Nanobody substitutions against a Flavobacterium shii ATPase

The target is the histidine kinase-, DNA gyrase B-, and HSP90-like ATPase from Flavobacterium shii, possibly just one domain of it: MINIYMFFRILQELMNNSLRHGKATQISIDFDEQNGVKIGTYLDNGIGFDSENVENLKGLGMKNIESRISFLDGTLEINSAINKGILVVFTF

The starting binder is a nanobody of 116 residues: EVQLQASGGGLVQAGGSLRLSCAASRSVENVARSGWYRQAPGKQRELVASINSGGRTNYPDSVKGRFAISRDNAENTVYLQMNSLKPEDTAVYYCNTYILGEGRFWGQGTQVTVSS

A model of the two together, with the target as the first chain:
């Protein structure tokens, strides 16, 4: 289905960012479902960024991820701190 | 290394209440998200409550209004208050916690059995 393909593309973009930008050596991905809503949880141990500064979300991949989630009528939550990696939680 | 200890399960009659605890083995910083999950025999695991670093909570419709997740940072413990329990809430309950810079950790399951 289109929703599964979009979900997979979101994961690919996140993994590319972890490897290209983050020096991540560990990536954890969880899939859950809650009343028909699918939940993806992505964690890496890379360099991270200050997620309270909106300008730090400017990576090209993050705009693409936001667009894909919006297309799916889902939600996106990003937690990160400098040198603490990133946690992304998204629904669709 | 952080270890999570889930406790508080047991046998309770329908309409009753239980409080589950998920205690970390040491104090932890940068907790980004904690969650409670359940799995009944023959069913897939489902998320029943989550809480993020800012305190935002999320619940499925099947438990909304009956379950409440909370976090006590001084005790390094995440709680699940379960009220108005139904037999369909019978399951093994698991907690997890995502800690920035440290990883993802799961607790052992605790059995909740709700009799009619």
């Amino acid at each position: 289905m289109i929703n599964i393909y979009m979900f997979f593309r979101i994961l690919q973009e996140l993994m590319n960012n972890s490897l290209r930008h983050g020096k991540a050596t560990q990536i954890s991905i969880d899939f859950d479902e809650q009343n028909g809503v699918k939940i993806g949880t992505y964690l890496d141990n890379g360099i991270g960024f200050d997620s309270e500064n909106v300008e730090n979300l400017k990576g090209l991949g993050m705009k693409n991820i936001e667009s894909r989630i919006s297309f799916l009528d889902g939600t996106l939550e990003i937690n990160s701190a400098i040198n603490k990696g990133i946690l992304v939680v998204f629904t669709f | 290394e952080v270890q999570l200890q889930a406790s508080g399960g047991g046998l309770v009659q329908a309409g009753g209440s239980l409080r589950l605890s998920c205690a970390a083995s040491r104090s932890v910083e940068n907790v980004a998200r904690s969650g409670w999950y359940r799995q009944a025999p023959g069913k897939q695991r489902e998320l029943v409550a989550s809480i993020n670093s800012g305190g935002r909570t999320n619940y499925p419709d099947s438990v909304k209004g009956r379950f409440a997740i909370s976090r006590d940072n001084a005790e390094n413990t995440v709680y699940l208050q379960m009220n108005s329990l139904k037999p369909e809430d019978t399951a093994v309950y698991y907690c997890n916690t995502y800690i920035l810079g440290e990883g993802r950790f799961w607790g052992q399951g605790t059995q909740v059995t709700v009799s009619s």

The site is a face of beta strands, including the target's Asp30, Asp32, Thr41, Leu43, Glu77, Asn79, Leu87 and Val89, with loops around Asn35 and Lys84 at its margins. Numbering runs sequentially along each chain and follows no antibody scheme. All structures and binding changes here are computed, not measured in the lab. Each candidate is built on the running best, initially the starting nanobody, and compared with it.

Swap in Gly101Asp and the nanobody ends up a weaker predicted binder. Gly101, in CDR3, shares a backbone hydrogen bond with the target's Lys84. An aspartate might be expected to suit that lysine, but the candidate has no reliable pose, so contacts cannot explain the loss.

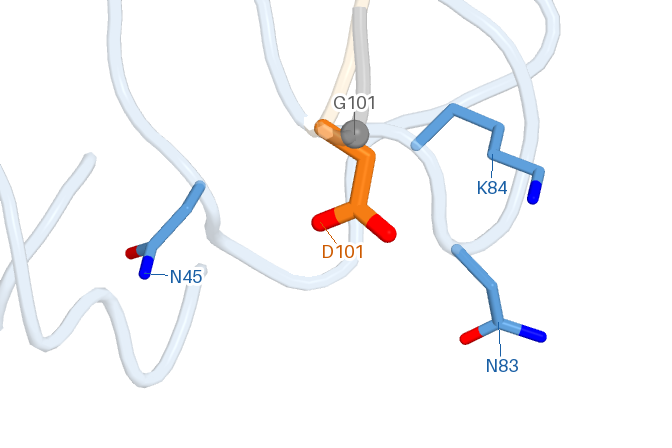
Gly101Asp beside the target's Asn45, Asn83 and Lys84, with the old side chain gray, the new one orange and target residues blue. Throughout, dashed lines are the polar contacts of just the one model drawn; the description keeps to bonds found in a majority of the models.

When Arg33Lys + Leu100Ile is introduced, the modelled complex is weaker, and its arrangement uncertain. Arg33 in CDR1 lies against the target's Leu87 and Val89, while Leu100 in CDR3 rests on the target's Asn79, Ser80, Lys84 and Ile86. Both substitutions keep the general chemistry, so shape may matter at one or both positions.

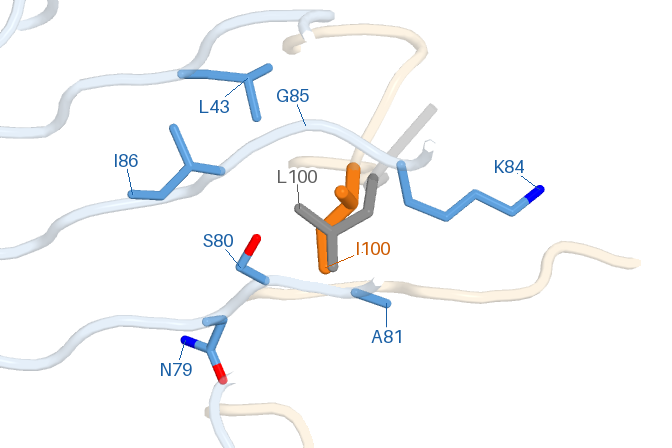
Leu100Ile, laid onto the earlier pose, with the target's Asn79, Ser80, Lys84 and Ile86.

When you put Asn52Arg + Arg104Tyr into the binder, predicted affinity falls. Asn52 in CDR2 hydrogen-bonds to the target's Glu77, and Arg104 in CDR3 forms a salt bridge with the target's Asp30. Tyrosine cannot supply that charge, and arginine may be too long for position 52, but no dependable pose emerges to test either idea.

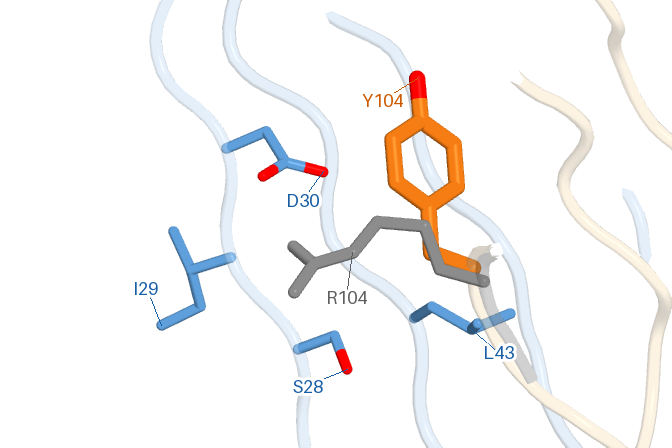
Arg104Tyr, laid onto the earlier pose, near the target's Ser28, Asp30 and Leu43.

The expectation for Asn58Ser + Arg104Lys is that it strengthens binding. In CDR2, Asn58 only grazes the target's Gln34, whereas serine hydrogen-bonds to it, and framework Leu47 now meets that glutamine too. Lys104 keeps the salt bridge to the target's Asp30 and adds a hydrogen bond to the neighboring Ser28. Either substitution could account for the gain, and both enter the running best.

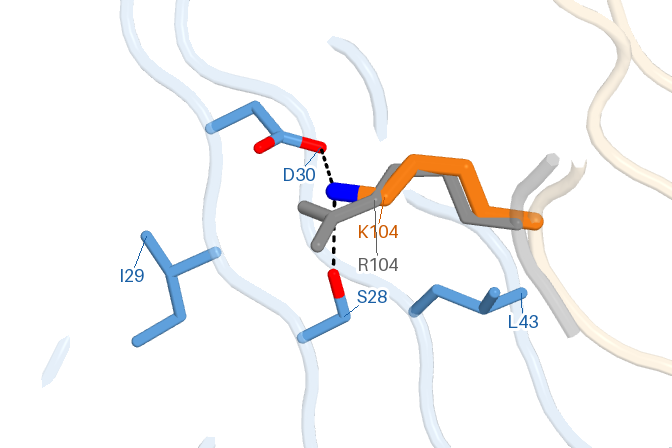
Arg104Lys with the target's Ser28, Ile29, Asp30 and Leu43.

Relative to the running best, Ser53Asp + Leu100Gly is predicted to strongly disfavor complex formation. Ser53 in CDR2 hydrogen-bonds to the target's Asn79, and Leu100 covers that residue along with the target's Ser80, Ile86 and Leu87. The candidate cannot be placed with confidence. Glycine removes the packing side chain and aspartate brings negative charge near the target's Glu77, both plausible costs.

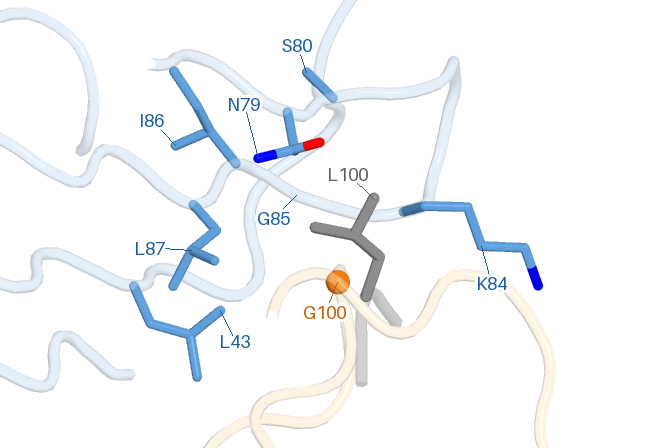
Leu100Gly, laid onto the earlier pose, with the target's Asn79, Ser80, Ile86 and Leu87.

Swap in Tyr98Ala + Lys104Asn and the modelled binder is much weaker, with no settled pose. Tyr98 in CDR3 hydrogen-bonds to the target's Asp30 and lies on its Thr41 and Leu87, while Lys104 pairs with the same aspartate. Losing the ring, its hydroxyl and the positive charge together probably leaves this patch poorly held.

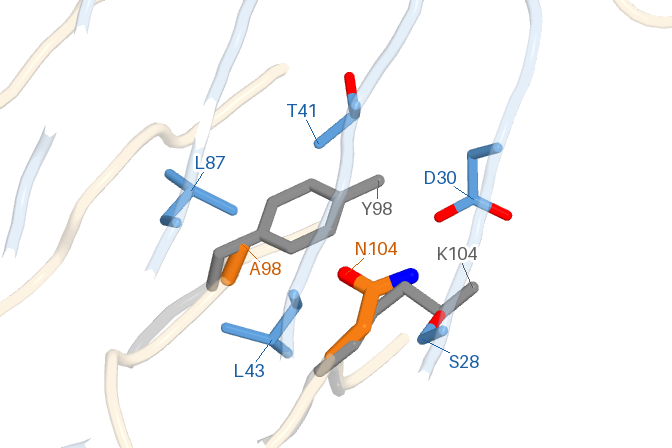
Tyr98Ala + Lys104Asn, laid onto the earlier pose, with the target's Ser28, Asp30, Thr41 and Leu87.

With Asn52Asp + Leu100Asp introduced, the computed complex is far weaker and its geometry unresolved. The first substitution turns a hydrogen-bond donor to the target's Glu77 into a like charge. The second puts a carboxylate where leucine touches the target's hydrophobic Ile86 and Leu87. Repulsion and the cost of burying charge could each contribute.

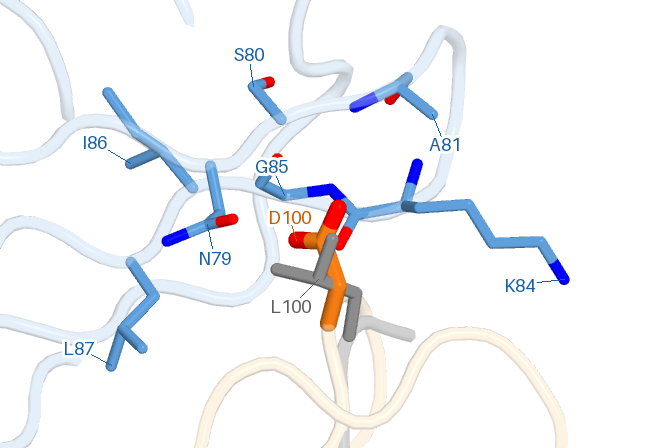
Leu100Asp, laid onto the earlier pose, with the target's Asn79, Ser80, Ile86 and Leu87.

Put Ser53Lys + Gly101Asp into the binder and predicted affinity rises. Lys53 gives up serine's hydrogen bond and only brushes the target's Glu77 and Asn79, though its charge may suit the glutamate. Asp101 makes a salt bridge with the target's Lys84 in place of glycine's backbone bond. Elsewhere, the binder's Arg33 gains a salt bridge to the target's Asp32 and a hydrogen bond to Thr41, and the binder's Arg56 settles against the target's Thr75. The binder's Ser58, Pro60 and Asp61 lose contacts with the target's Gln34 and Asn35. Since Gly101Asp alone fared worse in the starting nanobody, its effect appears to depend on the other substitutions present. The pair is carried forward.

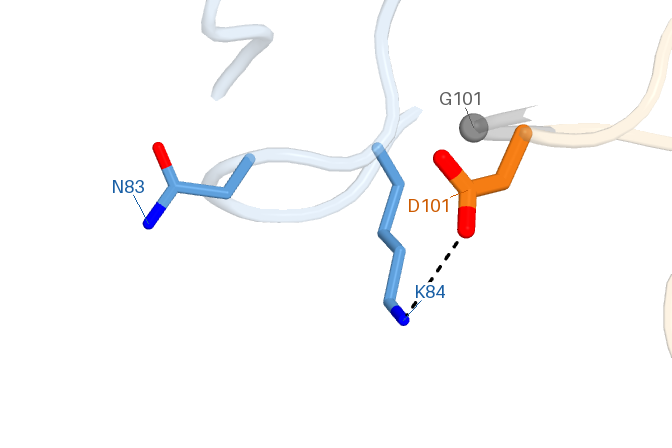
Gly101Asp beside the target's Asn83 and Lys84.

Lys53Tyr + Arg56Tyr is expected to weaken binding sharply. In CDR2, Lys53 sits lightly by the target's Glu77 and Asn79, and Arg56 leans on the target's Thr75. Two rigid rings may fit poorly here, and the loop loses positive charge near the glutamate, although there is no trustworthy pose to confirm either reason.

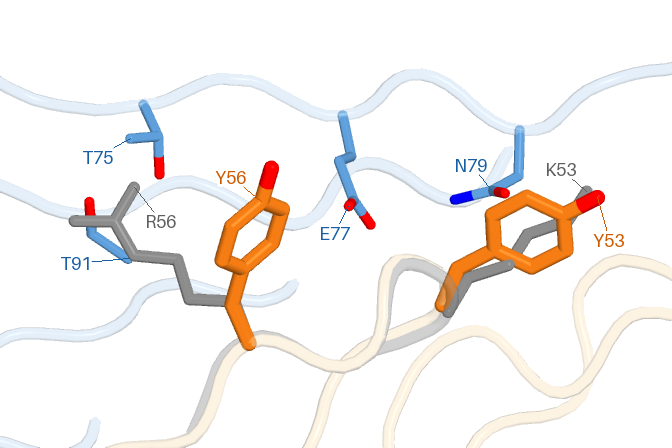
Lys53Tyr + Arg56Tyr, laid onto the earlier pose, with the target's Thr75, Glu77, Asn79 and Thr91.

Against the running best, Ser58Arg seems in the model to greatly disfavor complex formation. Ser58 by now makes only glancing contact with the target's Val37 and Ile39, so little direct interaction is sacrificed. The placement of the candidate is uncertain, but a long, charged side chain may be hard to accommodate beside these hydrophobic residues.

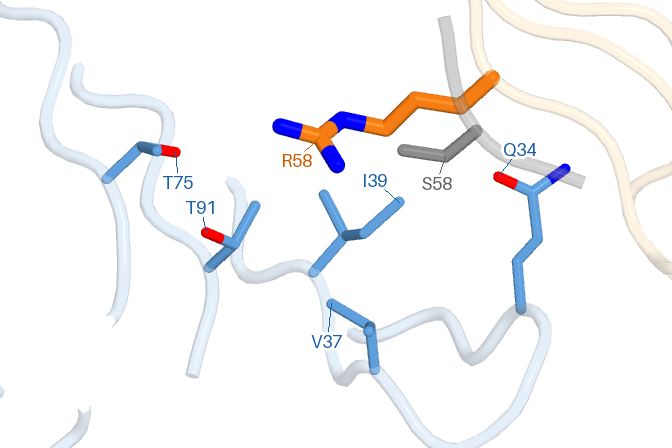
Ser58Arg near the target's Gln34, Val37, Ile39 and Thr91.

Swap in Tyr98Ile and the result is a far weaker predicted binder that finds no clear pose. Tyr98 hydrogen-bonds to the target's Asp30 and spreads over its Thr41 and Leu43. Isoleucine is hydrophobic but lacks the reach, flat face and hydroxyl. This lone substitution suggests that hydrophobicity is not enough at position 98.

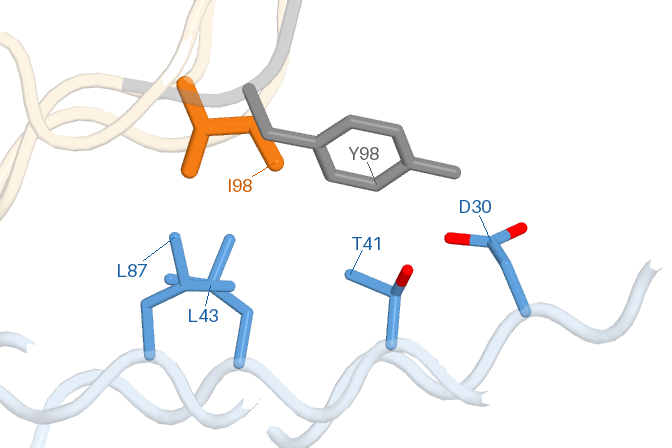
Tyr98Ile with the target's Asp30, Thr41, Leu43 and Leu87.

When Tyr98Arg + Lys104Asn is introduced, the modelled complex is much weaker. Tyr98's hydrogen bond and Lys104's salt bridge both go to the target's Asp30. Arginine could in principle take over the charge pairing, yet no convincing pose results. Moving the charge to position 98 apparently does not make up for the two lost side chains.

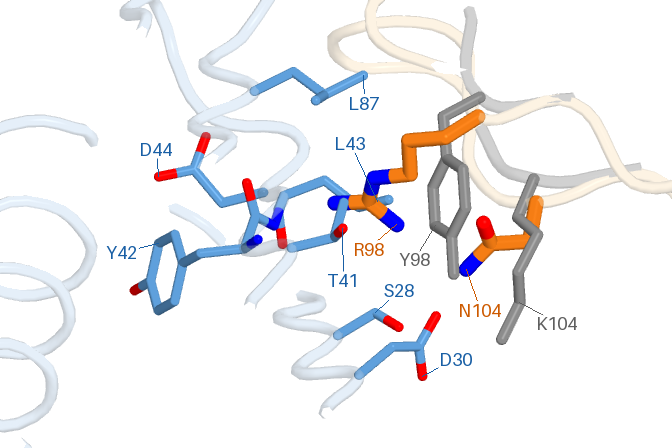
Tyr98Arg + Lys104Asn, laid onto the earlier pose, with the target's Ser28, Asp30, Thr41 and Leu43.

When you put Asn52Thr into the binder, predicted affinity rises substantially. Threonine keeps asparagine's hydrogen bond and packing with the target's Glu77 and also reaches the target's Val89, while framework Asp61 loses a hydrogen bond to the target's Asn35. The likely advantage is a compact side chain offering a hydroxyl to the acid and a methyl group to the valine. The gain belongs to this single substitution, which joins the running best.

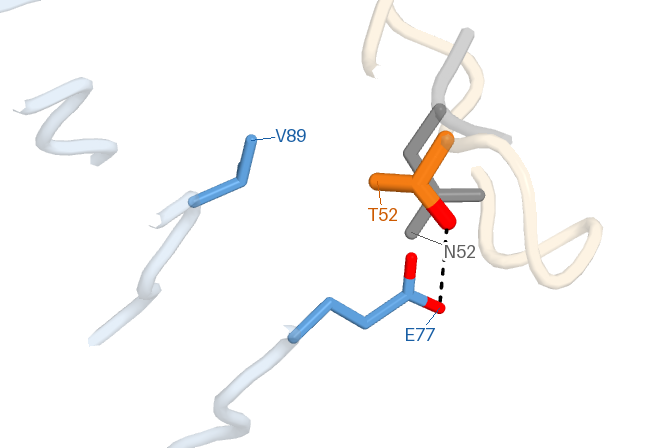
Asn52Thr with the target's Glu77 and Val89.

Tyr98Ile, now on the Thr52 background, is expected to weaken binding severely. Here the tyrosine bonds to the target's Asp30 and contacts its Thr41, Leu43 and Leu87, and isoleucine again leaves the pose undetermined. The improvement in CDR2 does not appear to make the tyrosine dispensable.

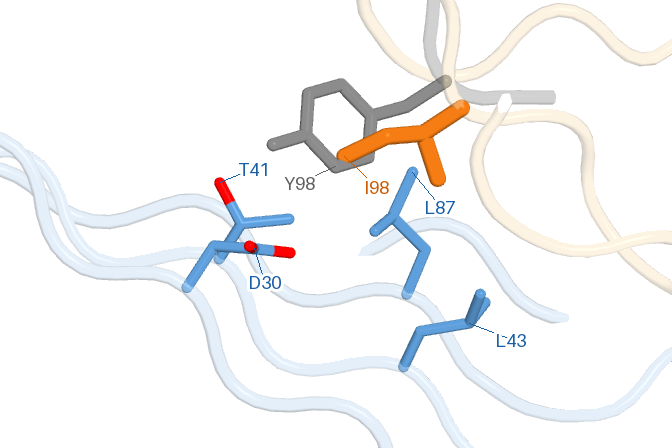
Tyr98Ile in the Thr52 design, with the target's Asp30, Thr41, Leu43 and Leu87.

Relative to the running best, Arg33Ser + Ser58Pro is computed to heavily disfavor complex formation, with no credible placement. Arg33 pairs with the target's Asp32, hydrogen-bonds to its Thr41 and rests on its Val89, a span serine cannot cover. Ser58 merely skims the target's Val37, Ile39 and Thr91, but proline could distort the binder's backbone, so the blame cannot be assigned to one position.

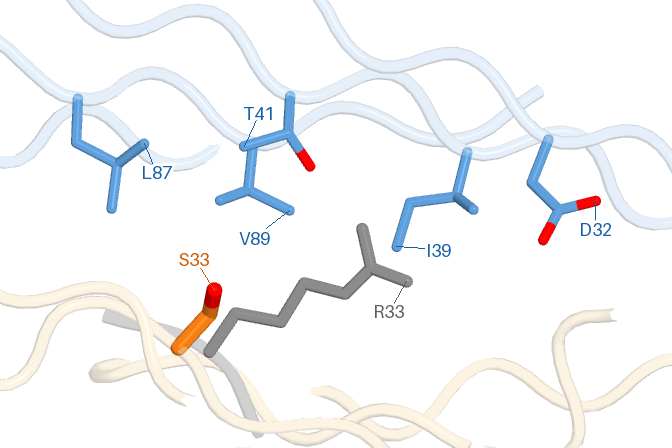
Arg33Ser with the target's Asp32, Thr41 and Val89.

Swap in Tyr59Phe + Asp101Tyr and the nanobody is predicted to bind about like the running best. At the end of CDR2, either ring at position 59 scarcely meets the target's Gly36 and Val37. Asp101 at this stage has a backbone hydrogen bond and packing with the target's Lys84, without the salt bridge. Tyr101 keeps both and adds contact with the target's Asn45, while packing on the target's Leu87 passes from Tyr98 to Leu100. The acid seems replaceable in this setting, but the pair is not retained.

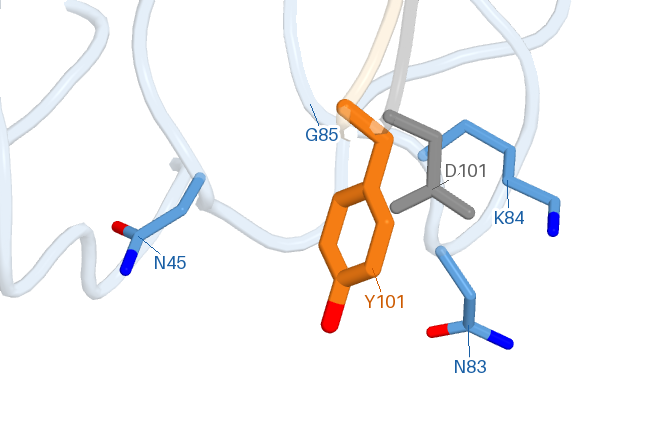
Asp101Tyr with the target's Asn45, Asn83, Lys84 and Gly85.

When Arg56Gly is introduced, the modelled complex is about as tight as before. Arginine's packing on the target's Thr75 disappears, and glycine makes only faint contact with the target's Glu77. That side chain therefore seems to contribute little, and the running best keeps Arg56.

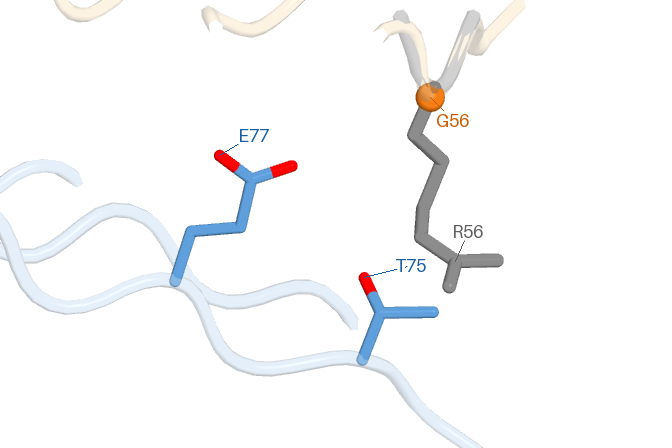
Arg56Gly near the target's Thr75 and Glu77.

The best design overall carries Asn52Thr + Ser53Lys + Asn58Ser + Gly101Asp + Arg104Lys. It has a confidently modelled interface and is predicted to bind far better than the start: EVQLQASGGGLVQAGGSLRLSCAASRSVENVARSGWYRQAPGKQRELVASITKGGRTSYPDSVKGRFAISRDNAENTVYLQMNSLKPEDTAVYYCNTYILDEGKFWGQGTQVTVSS

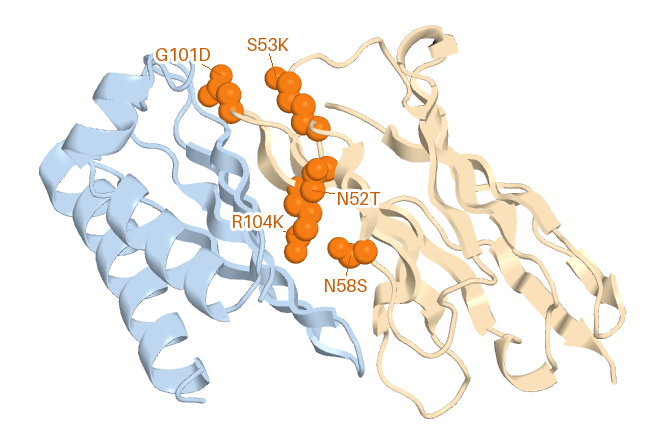
The whole final complex, with the target pale blue, the binder pale orange and side chains that differ from the start as orange spheres.

The predictions favor a binder that answers the target's acidic strand residues while covering the hydrophobic surface beside them. The clearest preferences, each supported by single substitutions, are for tyrosine at 98, bonding to the target's Asp30 and lying over its Thr41, Leu43 and Leu87, and for a small, neutral donor at 52, where threonine serves the target's Glu77 and Val89 together.

They also favor keeping Arg33 for the target's Asp32, a positive side chain at 104 for its Asp30, and Leu100 against its Asn79 to Ile86 stretch, though these positions were only changed in pairs. Framework residues Tyr37, Glu46, Leu47, Pro60 and Asp61 cover the target's Asp32 to Val37 region in the final model but were never varied. Position 101 shares a backbone bond with the target's Lys84, and its side-chain preference depends on context. Position 56 can lose its side chain at little predicted cost.

The predictions argue most directly against isoleucine at 98 and arginine at 58, where small serine is accommodated. On paired evidence alone, they also discourage charge at 52, aspartate at 53, tyrosines at 53 and 56 together, proline at 58, and replacing the leucine at 100 or removing the positive charge at 33 or 104.